# A minibinder at the strand face of acetolactate decarboxylase

A tryptophan, set in a strand among valines and leucines, marks the binding site studied here on acetolactate decarboxylase from Flavobacteriaceae. The binder is a 69-residue miniprotein. All structures and outcomes below are computational predictions, and none has been tested experimentally.

Target sequence: MRILLAIIAVSSLALQSCKQETTDTVEGIKYAGALKDIMSGKLDSNIALNELKEVPNLYALGAMAGLKGEIQIFNSQPYNSRVTPEFLELDKDFDANATLLVYAQVPEWQEFSIPKAILTLKQFDDYLEYTAVQAGIDTNQPFSFMIEGYVRKIDWHIVDWDENNTNHSRESHMKSGLNGVLVEEDVEILGFYSKDHKGIYTHHDANWHMHFNAKDRNLAGHLDDLLLGEYMTLKLPKQ

Starting binder sequence: MKIRKALEELTKKGYLDVHKDKDGKPVSLIKLPSQKENVKKFKNSDDYKKYKDYLDVFEDFFDYFDDFD

Predicted structure:
Amino acid sequence: MRILLAIIAVSSLALQSCKQETTDTVEGIKYAGALKDIMSGKLDSNIALNELKEVPNLYALGAMAGLKGEIQIFNSQPYNSRVTPEFLELDKDFDANATLLVYAQVPEWQEFSIPKAILTLKQFDDYLEYTAVQAGIDTNQPFSFMIEGYVRKIDWHIVDWDENNTNHSRESHMKSGLNGVLVEEDVEILGFYSKDHKGIYTHHDANWHMHFNAKDRNLAGHLDDLLLGEYMTLKLPKQ
Amino acid sequence: MKIRKALEELTKKGYLDVHKDKDGKPVSLIKLPSQKENVKKFKNSDDYKKYKDYLDVFEDFFDYFDDFD
Repeated sequence: MRILLAIIAVSSLALQSCKQETTDTVEGIKYAGALKDIMSGKLDSNIALNELKEVPNLYALGAMAGLKGEIQIFNSQPYNSRVTPEFLELDKDFDANATLLVYAQVPEWQEFSIPKAILTLKQFDDYLEYTAVQAGIDTNQPFSFMIEGYVRKIDWHIVDWDENNTNHSRESHMKSGLNGVLVEEDVEILGFYSKDHKGIYTHHDANWHMHFNAKDRNLAGHLDDLLLGEYMTLKLPKQ
Repeated sequence: MKIRKALEELTKKGYLDVHKDKDGKPVSLIKLPSQKENVKKFKNSDDYKKYKDYLDVFEDFFDYFDDFD
């Protein structure tokens, strides 16, 4: 009796510990890790991208564990970027770990032509909030967005942290790897907007966090600044 | 497209390092500390005079190199 009960309890625990599966849905905006932890030098993995490989319409951005690269996923296609001696390489699989990831499932986007007078990030920020309200989005809650088209300029970086460096700051992280200026290229940009996630997945000086992919140009990474071109499109989630 | 033509010419002349796509076409300027002397040489060249009206888009790129004095 006592031995049989102990065997049953052990067997029940073993059955409950069957292998973890991937997920195939995401509700709302999810995140793993936080910018404030990165700034304190906590660079360990908080999520494996492989857990999300079965999610259709996945949009994600973040940083690789150890700050060894940038993560950007557009419609379930990764364009993860790492610094190399030949400048950079894109990895298009889910075989990376993230210390920071913010992600959402967006089955359908509604599109808005961005007025030609909107050129700078400051002008875009006002346009984004106004247009999101017109689209029926509660801008006091997190939301995802995209910008597509031919940009005039993107200032960008790809982190590549030296594990022996203990001087953690936003500036030292941004300068750790590769920095560049993209000029007059066709891009897709993913962003997450939140008024309430500063130090989590938005920086203290902005209500958003953006990454980009230069379509078919073997370049993707973190967006630091933007000068919009003409005929740009804003995408907001269709509710 | 005058900015892209300028980028291609300045890269060919060795003033700037660029990231290239898989077809070898220039895509993006790269900020490398080792470029300082080539950027200085460019700023003292006739090519700088030729392209200076397009360089306002690149102001932050060139400001990066001013920090090495």

The target presents that tryptophan, W156, together with a strand running from L178 to E185 and loops carrying F87 and R217. A long binder loop lies along the strand, with the binder's helices 1 and 4 contributing further contacts. Swaps always refer to the binder, and every residue numbered above 69 belongs to the target. Each design is made from, and compared with, the best design so far, called the template.

## The long loop and helix 1

K22R+K31P is computed to be strongly unfavorable, and no reliable binding pose emerges. In the template, loop residue K22 only grazes the target's N218, while K31 rests against N179 and forms a backbone hydrogen bond with it. Proline lacks an amide hydrogen and restricts the backbone, so it may disrupt this pairing, although the two swaps are not tested separately.

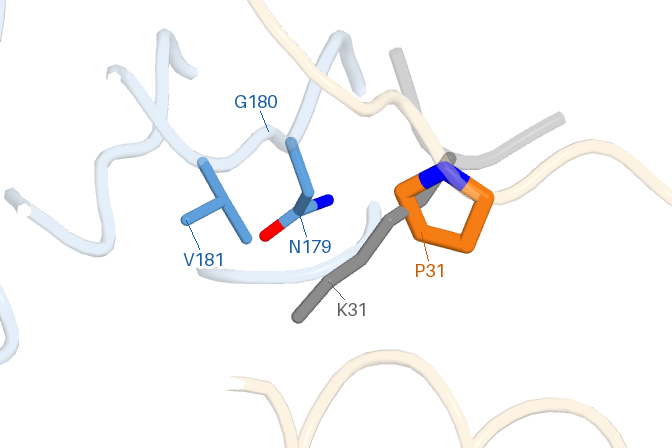
K31P is shown near N179, G180 and V181, with the old side chain in gray, the new one in orange and the target's residues in blue. These views use one predicted model apiece and draw its polar contacts as dashes; the description keeps to bonds found in a majority of the models.

For D21Q, the predicted effect is large and negative. The loop aspartate forms a salt bridge with the target's R217, whereas neutral glutamine keeps only packing and a hydrogen bond to the arginine's backbone. The binder's H19 and P26 also lose their hydrogen bonds to N218 and R217. New contacts elsewhere apparently do not compensate, which suggests that the charge pair helps position the loop.

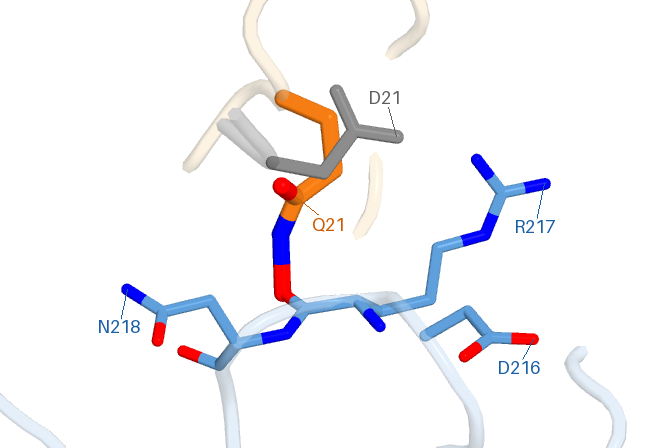
D21Q is shown beside the target's D216, R217 and N218.

I3W+D17F+L29E+F61L is computed to be highly unfavorable and leaves the binder without a dependable pose. I3 in helix 1 originally packs against the target's V183 and E184, D17 skims F87, and both L29 and F61 cover V181. A glutamate against that nonpolar valine is a plausible liability, as is the bulk of tryptophan at position 3, but neither is isolated.

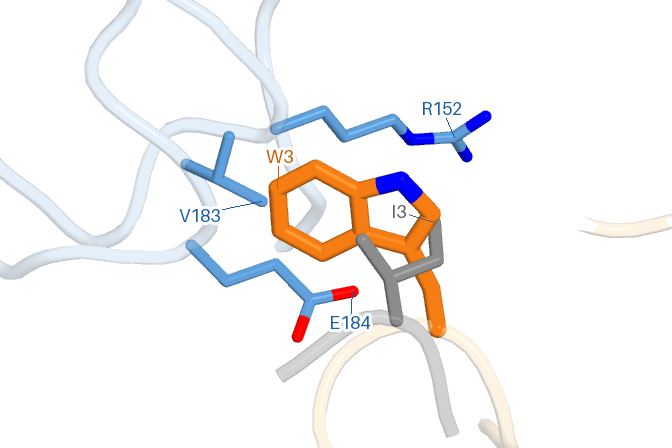
I3W is shown near the target's R152, V183 and E184, with the variant laid onto the template's pose.

The predicted effect of R4F+P26F+S28N+L32F is also strongly negative, with no credible placement on the target. R4 loses the means to form its salt bridge with E185. The other swaps enlarge loop residues that contact R217 (P26), F87 (L32) and the center of the site, where S28 hydrogen-bonds to W156 and to the backbone of V181 and L182. Lost polar contacts and crowding could both contribute.

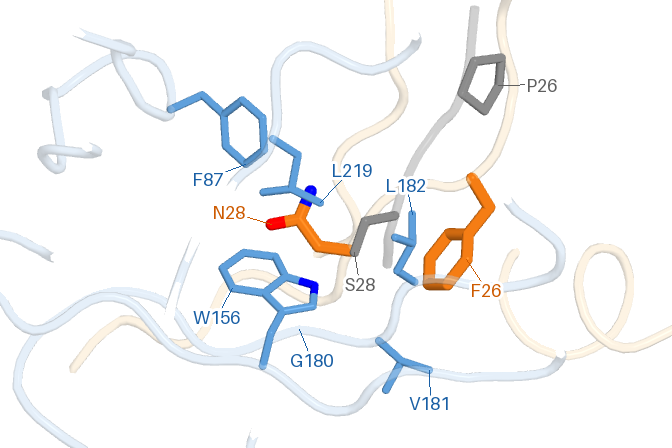
S28N and P26F are shown with the target's F87, W156, G180, V181, L182 and L219.

## Contacts around R217, V181 and D155

D21T+F61L is computed to be unfavorable by a wide margin. The pose shifts, and threonine retains only glancing contact with the target's R217, without a salt bridge. Leucine still packs against V181 from helix 4, but the binder's H19 and S28 lose their hydrogen bonds to N218 and L182. The result is consistent with a need for the charge at position 21, though F61L may share responsibility.

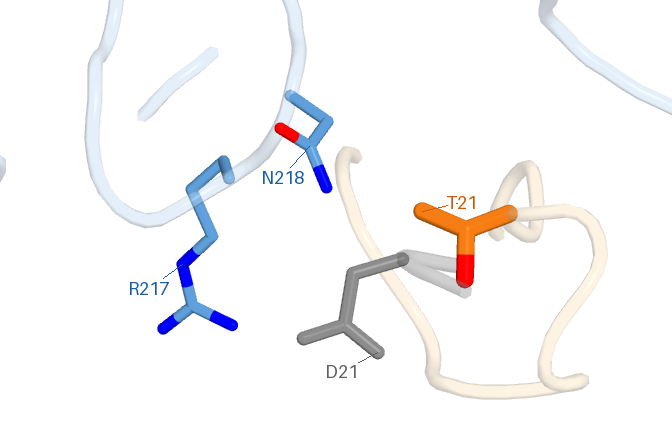
D21T is shown near the target's R217 and N218, with the old binder laid onto the new pose.

With D21S+K25V+L29F+F61D, the predicted effect is negative. Serine touches the target's R217 without pairing with its charge, and position 25 remains marginal. F29 preserves the backbone bond to V181 and extends its packing to V183, while D61 gains a salt bridge with K153 but lies near the like-charged D155. These added contacts do not yield a better design overall.

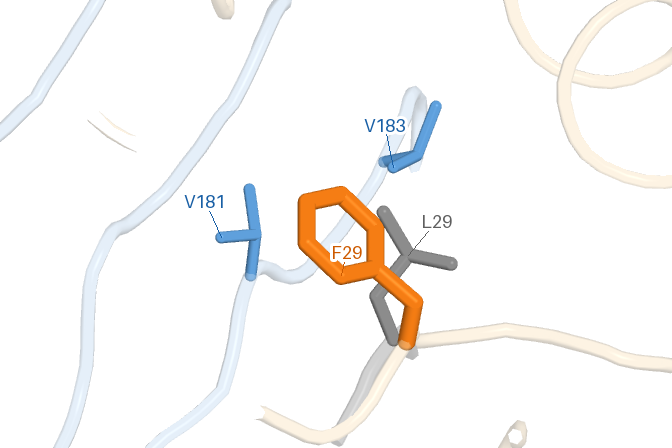
L29F is shown against the target's V181 and V183.

H19N+S28T is computed to be very unfavorable. Loop residue H19 packs against the target's L88 and hydrogen-bonds to the N218 backbone, and asparagine exchanges both for contact with F87. T28 keeps the bonds to W156 and V181 and reaches L219, but drops the bond to L182. The binder's D21 and P26 also lose contacts with R217, so the pair may loosen that end of the loop.

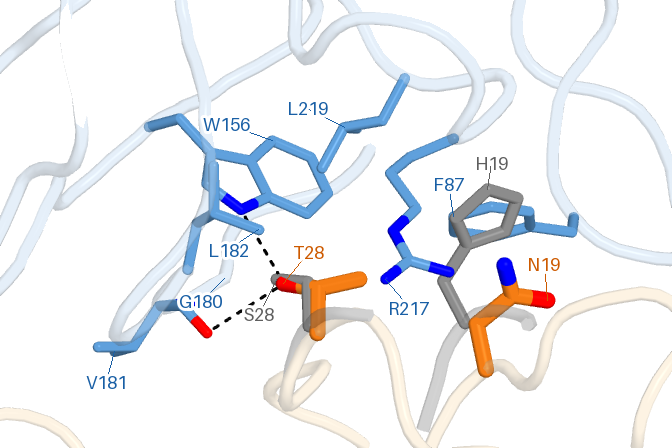
S28T and H19N are shown among the target's F87, W156, G180, V181, L182, R217 and L219.

P26E+D60K has a large negative predicted effect. Lysine removes a like-charge pairing between helix 4 and the target's D155 but makes no lasting contact of its own. E26 gives up the backbone hydrogen bond to R217 and sits at the fringe of the acidic E185. Losing proline's rigidity in the loop may outweigh any electrostatic relief.

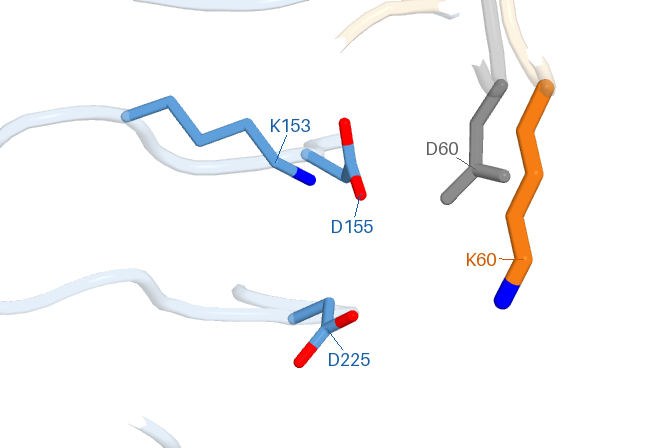
D60K is shown near the target's K153, D155 and D225.

## Nonpolar packing and the loop's neighbors

I30F is computed to be unfavorable. Both side chains pack against the target's F87, W156 and L178, but with phenylalanine the binder's P26 loses its bond to R217 and V27 leaves L219. Despite new hydrogen bonds elsewhere, the larger ring seems to fit less well and to displace the neighboring loop. The starting design remains the template.

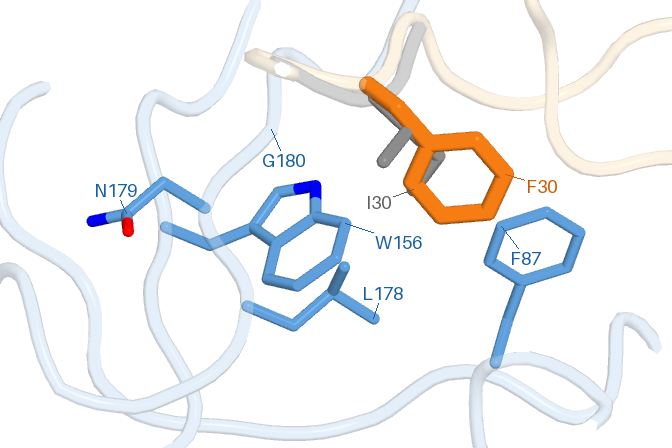
I30F is shown with the target's F87, W156, L178, N179 and G180.

F58I is computed to be favorable, and this design becomes the template. In the loop before helix 4, phenylalanine packs against the target's V181 and V183, whereas isoleucine contacts K153. The binder's V57 loses its packing with K153, and S28 its bond to L182. A smaller side chain may settle more easily here, but the contacts alone do not explain the gain.

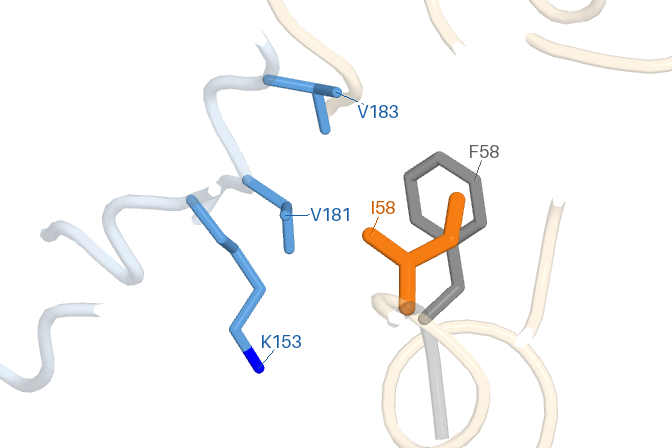
F58I is shown near the target's K153, V181 and V183.

The predicted effect of I30W+L32V is sharply negative. Tryptophan leaves the cluster formed by the target's F87, W156 and L178 and only brushes N179. The shorter V32 no longer holds F87, and H19 loses L88. Together with I30F, this suggests limited room at position 30, although the valine may add to the penalty.

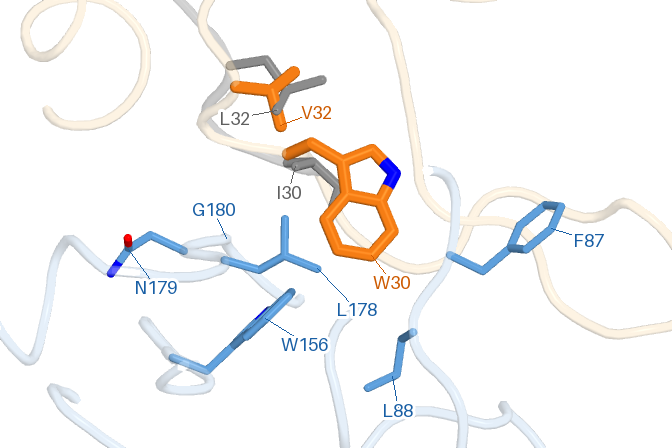
I30W and L32V are shown with the target's F87, L88, W156, L178, N179 and G180.

D21A is computed to be unfavorable. Alanine still packs against the target's R217, but the salt bridge disappears, along with the P26 bond to R217 and the V27 contact with L219. S28 regains its bond to L182 without rescuing the design. All the replacements of D21 are neutral and all occur in poorer designs, which points to the value of its charge.

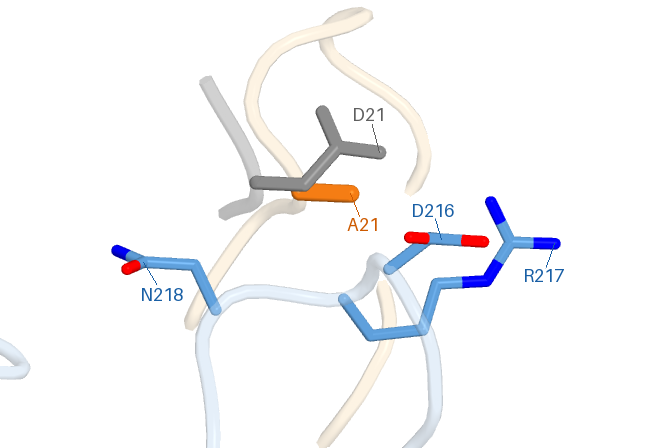
D21A is shown beside the target's D216, R217 and N218.

For D17N+V27E+K31L+V57L, the predicted effect is strongly negative, and the pose becomes uncertain. In the template, D17 and V57 make only faint contacts, K31 pairs with the target's N179, and V27 lies against R217 and L219. Glutamate at position 27 would bring a charge next to that leucine and near E185, a possible cause that this combination cannot establish.

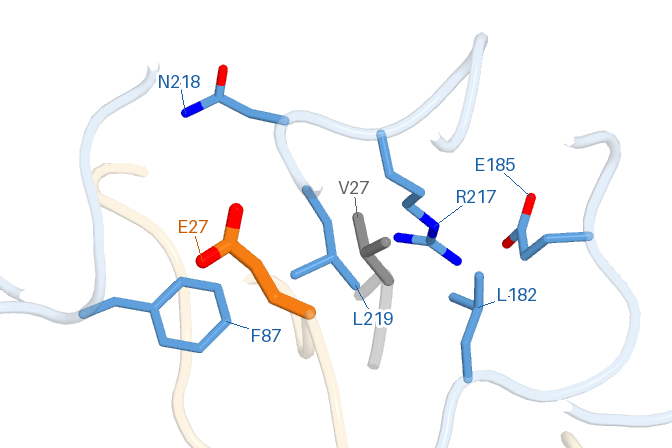
V27E is shown among the target's F87, L182, E185, R217, N218 and L219.

## The helices and the rim of the interface

R4K+V57I is computed to be favorable, and both swaps pass into the template. Lysine in helix 1 keeps the salt bridge with the target's E185 and the hydrogen bond to V183, while giving up the bond to E184 and some packing. Position 57 goes from grazing K153 to forming a backbone hydrogen bond with it, as I58 loses contact with that lysine. Retaining one charge pair while adding a bond may account for the gain, but neither swap can be credited alone.

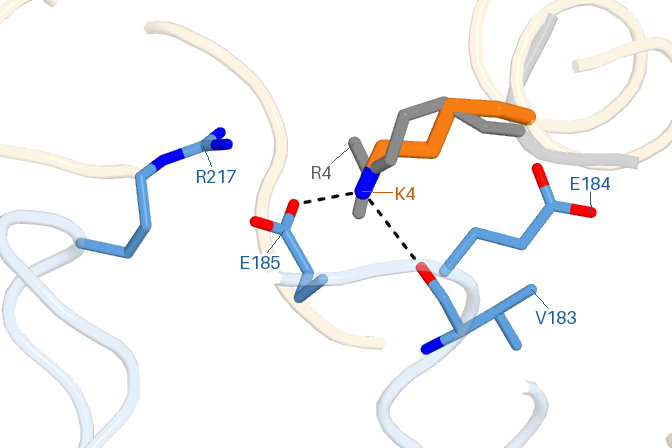
R4K is shown with the target's V183, E184, E185 and R217.

D17V+L32Y+I57E+F61W carries a large negative predicted effect and gives no trustworthy pose. The template's D17 and L32 both border the target's F87, I57 bonds to K153, and F61 covers V181. Tyrosine and tryptophan may overfill their positions, though the simultaneous changes obscure the cause.

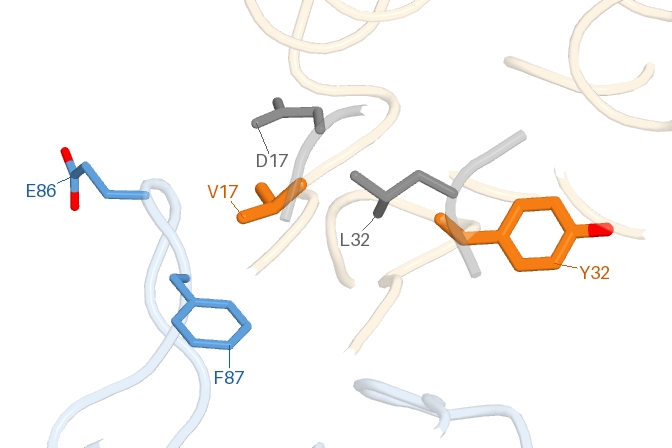
L32Y and D17V are shown near the target's E86 and F87.

The predicted effect of T11I+K25N+K49E+E59S is positive, and all four swaps are kept. Positions 11, 49 and 59, in helices 1, 3 and 4, make no persistent target contact before or after, and position 25 stays at the edge of R217. The contacts therefore offer no explanation. Changes in the binder's own folding or overall charge are possibilities.

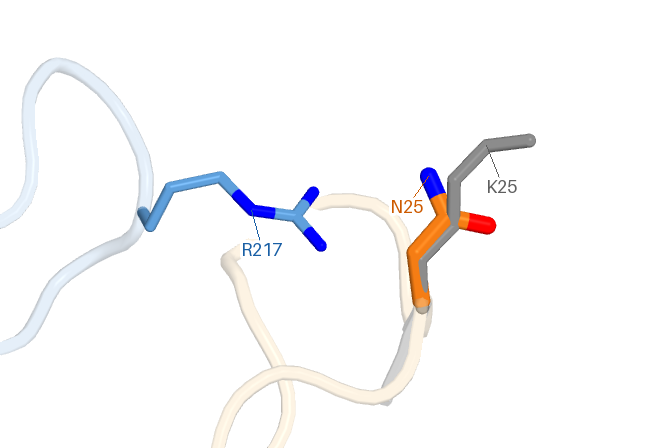
K25N is shown beside the target's R217.

## The final complex

The best design is this last one, carrying R4K+T11I+K25N+K49E+V57I+F58I+E59S. It is computed to be far more favorable than the start, and its interface is predicted with confidence.

Final binder sequence: MKIKKALEELIKKGYLDVHKDKDGNPVSLIKLPSQKENVKKFKNSDDYEKYKDYLDIISDFFDYFDDFD

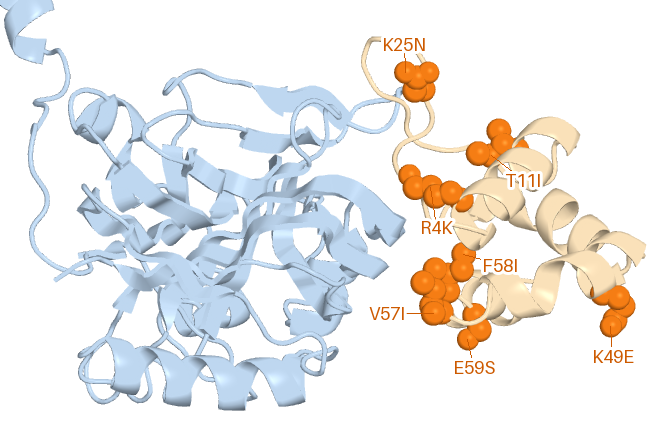
The whole final complex is shown with the target in pale blue, the binder in pale orange and the side chains that differ from the start as orange spheres.

## What this target wants

The predictions favor a loop that pairs with the target's strand, through the backbones of binder positions 29 and 31 at V181 and N179. A small hydroxyl side chain at position 28 bonds to W156, and isoleucine at position 30 suits the F87, W156 and L178 cluster better than the aromatics tried. Aspartate at position 21 pairs with R217, with H19, P26 and V27 holding the nearby surface.

Around this loop, the favored designs keep nonpolar residues at positions 3, 7, 29 and 61 over V181 and V183, leucine at 32 against F87, and a positive charge at 4 facing E185. Isoleucine is favored over phenylalanine at 58, next to an isoleucine at 57 whose backbone bonds to K153.

The clearest changes to avoid are neutralizing D21 and enlarging I30. Evidence from combined swaps also argues, less firmly, against proline at 31, acidic residues at 26, 27 or 29, and aromatics at 32. The predicted gains come from the rim and from positions outside the interface, with the loop's main contact residues left unchanged.